Designing an antibody against biotin carboxylase

The target is biotin carboxylase, or a domain of it: MAEDVRAEMVSTVFQVVVSAGDEVKQGDTLVILESMKMEIPVIAEEPGRVTSIDVKVGDVIQQGDLIAVIS

The starting antibody Fv, numbered sequentially along each chain: VH: QVQLVQSGAEVKKPGASVKVSCKASGYISENSLLHWVRQAPGQRLEWMGWISIGNGVTRYSQKFQDRVTITRDTSTTTAYMELSSLRSEDTAVYYCALSVRLGKRLWIGIWGQGTMVTVSS VL: DIVMTQSPDSLAVSLGERATINCKSSQSLLQPKTGKNELAWYQQKPGQPPNLLIYWASTRASGVPDRFSGSGSGTDFTLTISSLQAEDVAVYYCHQLFFSSYTFGGGTKVEIK

Backbone model:
């Protein structure tokens, strides 16, 4: 099943850890966001393969914005 | 397998600027961050900032943000750190360091050999 | 503004004996989303750049001998060298990655007694 990974709050993309094509397991970090000077990892909820990363370092993103797709 | 080779030692006077280069050999992921970290003699490591290899976005330590500029030239696979308005307390070894992905996280992992910058009158 | 405090500043240990290095952060480094501590240990031998030793507080980097182990959680962390070797003479630094303004500890110099 595909997993759409979406932002939970306004934040800035601080790091992108994975690339399209990478295999991930539950709990693996996909990107790191920054909010209020803290690094906040965005994790995979299910194992799968990253089919897209839809953000870049420096992007300001809003709640609901697509970050990554895992299938 | 990536190696980072930095430019040679520099002697500068107070008030001058210094620009240190860091040339990479081997494959570097566009997700990689290149950090600059300095170490004054007998002192702790001090993070100065990073540049994203993929898009050139930078982040600076608050301490250095008014005086440091980090840039990169993708055609030569070289990053630069320029520190302006030098003071004697800026005498240090300056390292570039590339992030590595371990345990699904980026860590500061591959270090250049360091560049000694001496600021003296 | 995370302060990383190491103790002791220096440590003299006989060959084959245990060295213990402590690192305390001014705020917790435990990431609730992952349950992992955002702490690394670096070894810096004389005249060399730092080298990554431990990540995730307790996971050895590739090629790091089994005598090195990291432990602790939250604010208190320990690096242990179970049987000190001559090549372990170095300064050891802890380093936090929980906050975006990265900081290192003050270092612990390990010497042969």
């Amino acid at each position: 099943m595909a997993e759409d990974v979406r932002a939970e709050m306004v934040s800035t993309v601080f790091q992108v850890v994975v690339s399209a094509g990478d295999e991930v397991k539950q709990g693996d970090t996909l990107v790191i966001l920054e909010s209020m000077k803290m690094e906040i990892p965005v994790i995979a909820e299910e194992p799968g393969r990253v089919t897209s990363i839809d953000v870049k370092v420096g992007d300001v993103i809003q709640q609901g914005d697509l970050i990554a797709v895992i299938s | 397998q990536v190696q980072l080779v930095q430019s040679g030692a520099e002697v500068k006077k107070p008030g001058a600027s210094v620009k240190v280069s860091c040339k990479a050999s081997g494959y570097i992921s566009e997700n990689s961050l290149l950090h600059w970290v300095r170490q004054a003699p007998g002192q702790r490591l001090e993070w100065m900032g990073w540049i994203s290899i993929g898009n050139g976005v930078t982040r600076y330590s608050q301490k250095f943000q008014d005086r440091v500029t980090i840039t990169r030239d993708t055609s030569t696979t070289t990053a630069y750190m320029e520190l302006s308005s030098l003071r004697s307390e800026d005498t240090a070894v300056y390292y570039c360091a590339l992030s590595v992905r371990l345990g699904k996280r980026l860590w500061i992992g591959i270090w250049g050999q360091g560049t000694m910058v001496t600021v003296s009158s | 503004d995370i302060v990383m405090t190491q103790s002791p500043d220096s440590l003299a240990v006989s060959l084959g004996e245990r060295a213990t290095i402590n690192c305390k952060s001014s705020q917790s480094l435990l990431q609730p989303k992952t349950g992992k501590n955002e702490l690394a240990w670096y070894q810096q031998k004389p005249g060399q750049p730092p080298n990554l030793l431990i990540y995730w507080a307790s996971t050895r980097a590739s090629g790091v001998p089994d005598r090195f182990s990291g432990s602790g959680s939250g604010t208190d962390f320990t690096l242990t060298i179970s049987s000190l070797q001559a090549e372990d003479v170095a300064v050891y630094y802890c380093h936090q990655l929980f906050f975006s303004s990265y900081t290192f500890g003050g270092g612990t110099k390990v010497e042969i007694k």

All structures here are computed, and the effect of each substitution is inferred from those predictions rather than measured.

What does p.Tyr102Gly do in light-chain CDR3? Result: it is predicted to diminish binding. Tyrosine hydrogen-bonds to target Gln15 and Glu39 and rests against the latter, while glycine has no lasting contact. A side chain with reach and a polar tip seems useful here. The starting design remains the baseline.

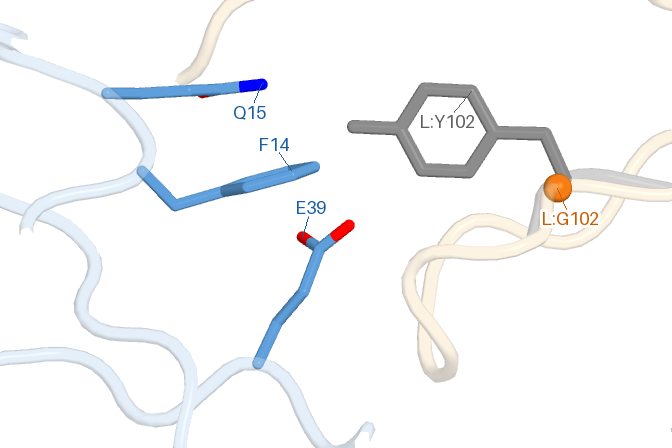
Light-chain p.Tyr102Gly near target Phe14, Gln15 and Glu39, with the old side chain gray, the new one orange and target residues blue. Only one of the repeated predictions is pictured each time, with dashes for its possible hydrogen bonds; the text counts only contacts that most of the models share.

How does p.Phe98Ala fare in the same loop? Result: the candidate is predicted to bind better and becomes the baseline. Both residues form a backbone-to-backbone hydrogen bond with target Glu39, so the ring may be needless bulk. Meanwhile, light-chain Lys33 trades its salt bridge with target Glu8 for a hydrogen bond to the backbone of target Pro41.

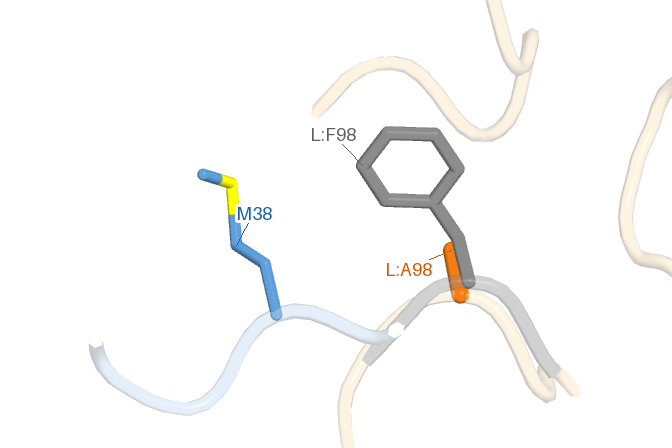
Light-chain p.Phe98Ala beside target Met38.

What about light-chain p.Tyr102Ser? Result: binding is predicted to diminish, and the baseline stays. Serine keeps a hydroxyl but is apparently too short to deliver it to target Gln15 and Glu39. Other contacts shift too, with heavy-chain Asn31 losing its hydrogen bonds to target Val18 and Ser19.

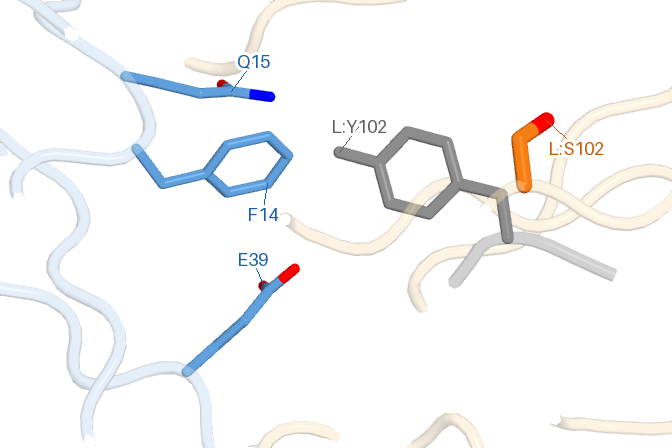
Light-chain p.Tyr102Ser near target Phe14, Gln15 and Glu39.

What follows from p.Thr59Asn in light-chain CDR2? Result: it is predicted to boost binding and is carried into the baseline. Neither residue touches the target consistently. Heavy-chain Lys104 gains packing against target Val18, but the contacts offer no clear explanation for the outcome.

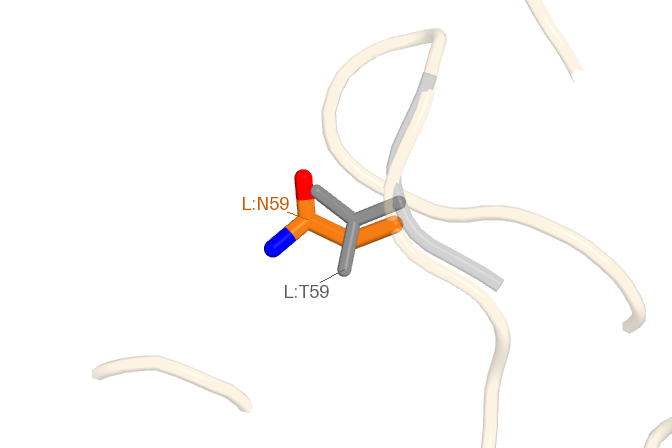
Light-chain p.Thr59Asn, with no target residue close enough to be drawn.

How does heavy-chain CDR3 respond to p.Leu106Asp? Result: the candidate is predicted to bind far worse and is set aside. Leucine lies against target Gln15, whereas aspartate only grazes target Gln15 and Val17. Heavy-chain Arg101 also loses its salt bridge with target Asp22. A short, charged group is probably a poor replacement for nonpolar packing, especially against an acidic target.

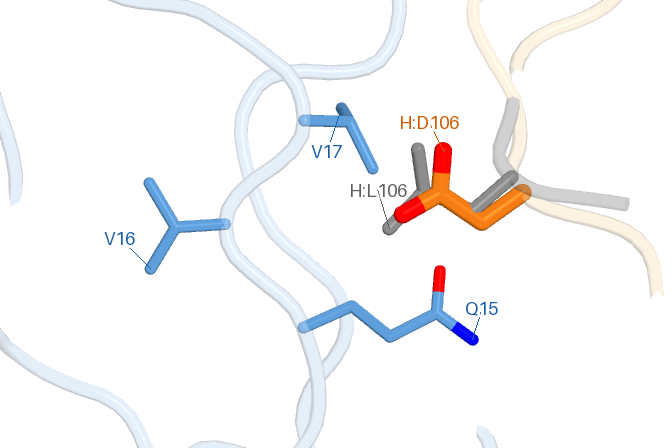
Heavy-chain p.Leu106Asp near target Gln15, Val16 and Val17.

What happens with light-chain p.Ala98Val? Result: it is predicted to diminish binding sharply, so alanine stays. The backbone bond to target Glu39 survives, but light-chain Ser100 stops packing against target Glu34. Since alanine outdoes both phenylalanine and valine, the loop may need a small residue here, and branching next to the backbone could be particularly awkward.

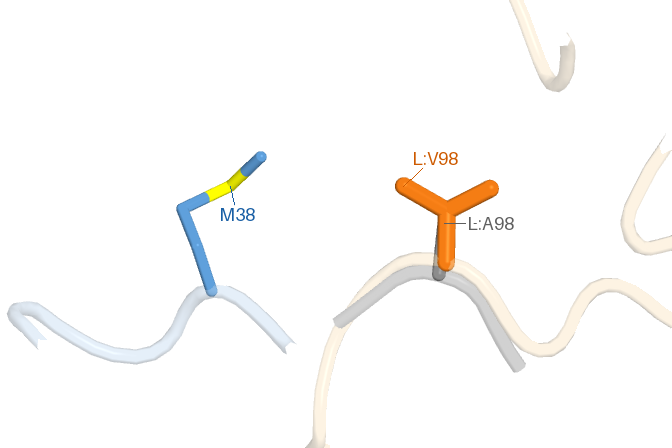
Light-chain p.Ala98Val beside target Met38.

Where does p.Arg105Tyr in heavy-chain CDR3 lead? Result: the candidate is predicted to bind worse and is not kept. Arginine packs against target Ile32 and forms a salt bridge with target Glu39. Tyrosine covers target Ile32 and Thr29 but supplies no charge, and light-chain Glu38 now sits close to the likewise negative target Glu39. Arginine may help these acids coexist.

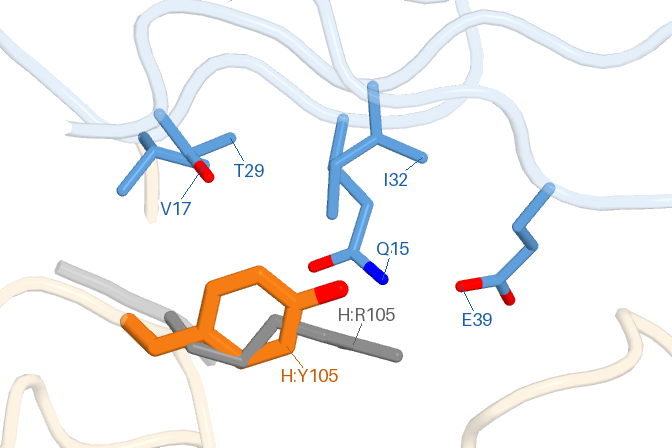
Heavy-chain p.Arg105Tyr among target Val17, Thr29, Ile32 and Glu39.

What does p.Ser52Gly bring to heavy-chain CDR2? Result: it is predicted to diminish binding, leaving the baseline as it is. Serine nestles against target Val57. With glycine that contact goes, as does the one between heavy-chain Val57 and target Val57. Even a small side chain seems to help seat this loop.

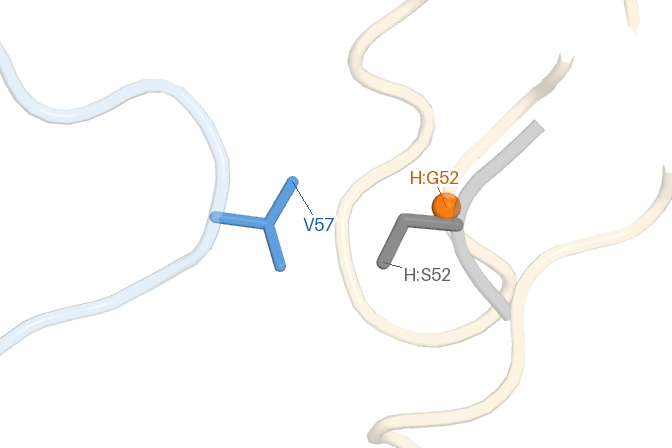
Heavy-chain p.Ser52Gly beside target Val57.

And heavy-chain p.Arg105Gly? Result: much worse binding is predicted, and arginine stays. Glycine gives up both the salt bridge to target Glu39 and the packing on target Ile32. The drop is larger than with tyrosine, perhaps because nothing fills the space or because the loop grows more flexible.

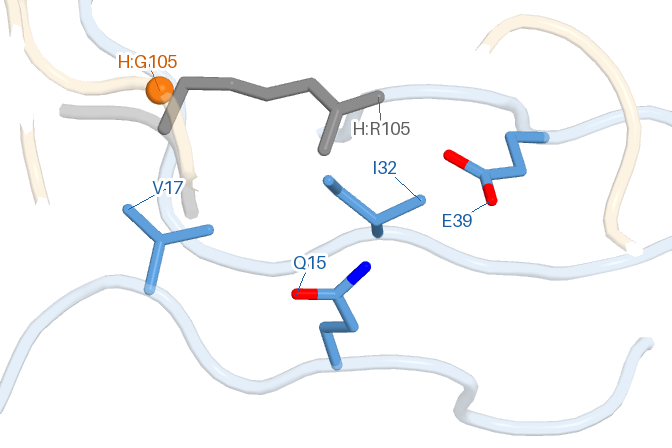
Heavy-chain p.Arg105Gly near target Val17, Ile32 and Glu39.

How does heavy-chain p.Arg105Pro compare? Result: it is predicted to diminish binding greatly and is dropped. Proline touches target Val17 and Ile32, but the salt bridge is gone, and light-chain Tyr102 loses its hydrogen bond to target Gln15. Nonpolar contact alone appears insufficient, and proline's constrained backbone may add a cost of its own.

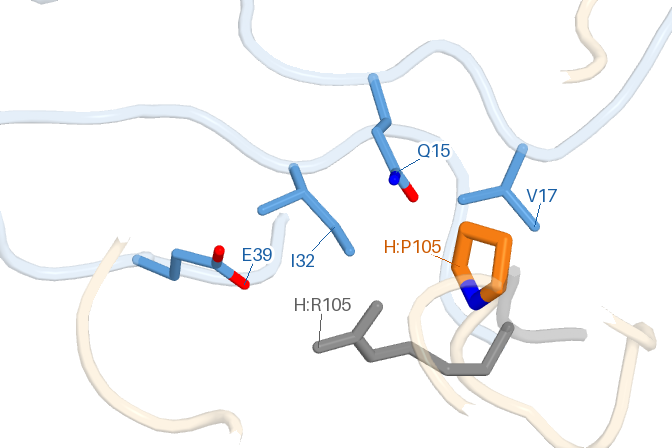
Heavy-chain p.Arg105Pro near target Val17, Ile32 and Glu39.

What comes of p.Ser100Thr in light-chain CDR3? Result: this substitution is predicted to boost binding and joins the baseline. Serine packs against target Phe14 and Glu34, and hydrogen-bonds to that glutamate and to the backbone of target Lys37. Threonine preserves all of this and also packs against the lysine. Its extra methyl group probably improves the fit while leaving the hydroxyl in place.

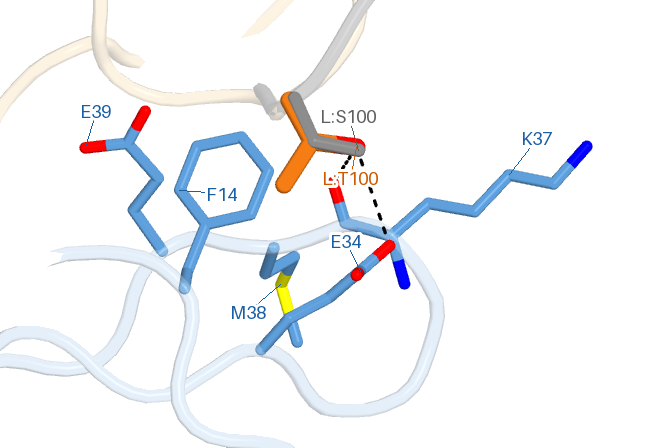
Light-chain p.Ser100Thr among target Phe14, Glu34 and Lys37.

What is the effect of p.Lys104Gly in heavy-chain CDR3? Result: the candidate is predicted to bind far worse, and the baseline stands. Lysine lies against target Val18 and Asp28, forms a salt bridge with the latter and hydrogen-bonds to the backbone of target Glu23. Glycine offers only a backbone bond to target Thr29. Heavy-chain Arg101 and Leu106 also lose contacts, suggesting that the loop is unsettled.

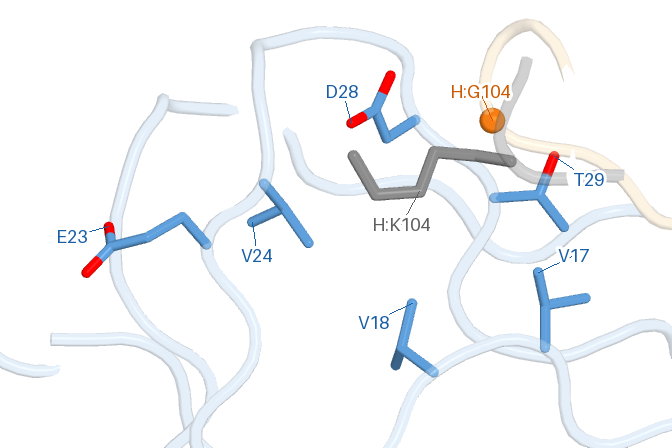
Heavy-chain p.Lys104Gly near target Val18, Glu23, Asp28 and Thr29.

How does light-chain CDR1 take p.Thr34Asn? Result: binding is predicted to diminish, so threonine is retained. It packs against target Pro41, while asparagine merely brushes target Gly27, Thr29 and Pro41. Light-chain Glu38 again approaches target Glu39. The nonpolar proline ring likely suits a methyl group better than an amide.

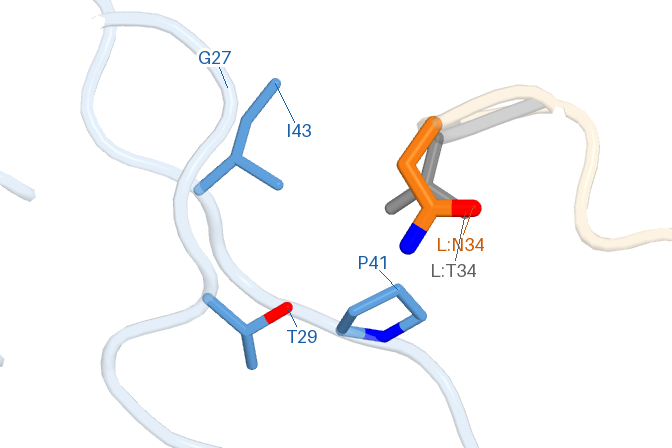
Light-chain p.Thr34Asn near target Gly27, Thr29 and Pro41.

What about heavy-chain p.Leu106Asn? Result: it is predicted to bind much worse and is not adopted. Asparagine hydrogen-bonds to target Gln15 in place of leucine's packing, and heavy-chain Arg101 and Lys104 lose their packing on target Val17 and Val18, respectively. Because neutral asparagine and charged aspartate both fare badly, the missing hydrophobic bulk is a likelier cause than charge alone.

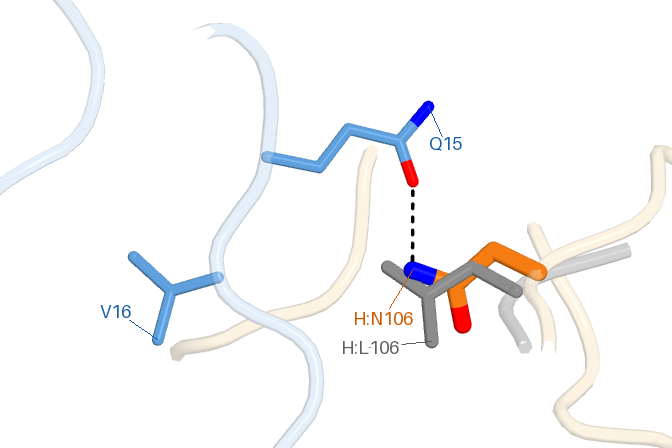
Heavy-chain p.Leu106Asn beside target Gln15 and Val16.

What does p.Asn55Met do in heavy-chain CDR2? Result: it is predicted to diminish binding steeply, and the baseline holds. Asparagine hydrogen-bonds to the backbone of target Val57, whereas methionine leans on target Lys56. Farther away, light-chain Thr100 loses its hydrogen bond to target Glu34. The amide may act as a directional anchor that packing does not replace.

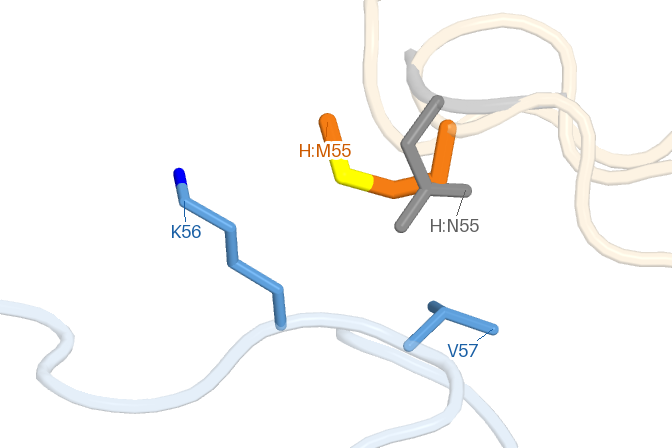
Heavy-chain p.Asn55Met beside target Lys56 and Val57.

How does heavy-chain p.Lys104Met turn out? Result: binding is predicted to stay about the same, and lysine remains in the baseline. Methionine still packs against target Asp28, but lacks the salt bridge, the hydrogen bond to target Glu23 and the contact with target Val18. Set beside glycine, this suggests that a long side chain matters more here than its charge.

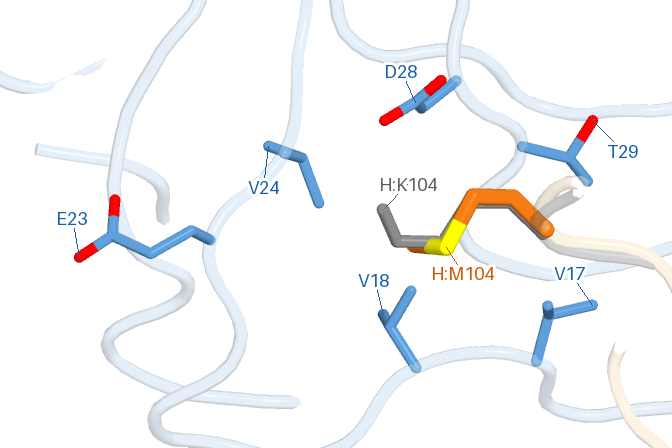
Heavy-chain p.Lys104Met near target Val18, Glu23 and Asp28.

The best design carries light-chain p.Thr59Asn + p.Phe98Ala + p.Ser100Thr. It has a confidently modelled interface and is predicted to bind far better than the start: VH: QVQLVQSGAEVKKPGASVKVSCKASGYISENSLLHWVRQAPGQRLEWMGWISIGNGVTRYSQKFQDRVTITRDTSTTTAYMELSSLRSEDTAVYYCALSVRLGKRLWIGIWGQGTMVTVSS VL: DIVMTQSPDSLAVSLGERATINCKSSQSLLQPKTGKNELAWYQQKPGQPPNLLIYWASNRASGVPDRFSGSGSGTDFTLTISSLQAEDVAVYYCHQLAFTSYTFGGGTKVEIK

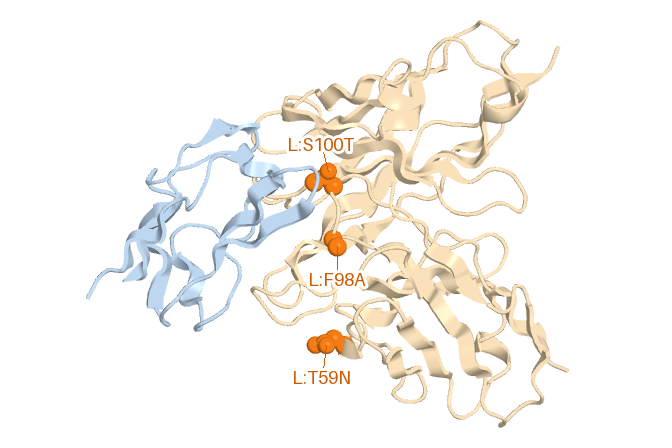
The final complex, with the target pale blue, the antibody pale orange and side chains that differ from the start as orange spheres.

What, then, does this target want? In light-chain CDR3, the predictions favor a small alanine at 98, threonine at 100 against target Phe14, Glu34 and Lys37, and tyrosine at 102 reaching target Gln15 and Glu39. Elsewhere on that chain they favor Thr34 against target Pro41 and, for unclear reasons, Asn59.

On the heavy chain, they favor a long side chain at 104 against target Asp28, arginine at 105 spanning target Ile32 and Glu39, and hydrophobic leucine at 106 against target Gln15. Around target Val57, they favor heavy-chain Ser52 for packing and Asn55 for its hydrogen bond. Heavy-chain Asn31, Trp50, Arg59 and Arg101 also make contacts, though their importance is untested.

The predictions argue against trimming contacting side chains to glycine, adding bulk at light-chain 98, removing the charge at heavy-chain 105, putting short polar residues at heavy-chain 106, and trading the amide at heavy-chain 55 for nonpolar packing.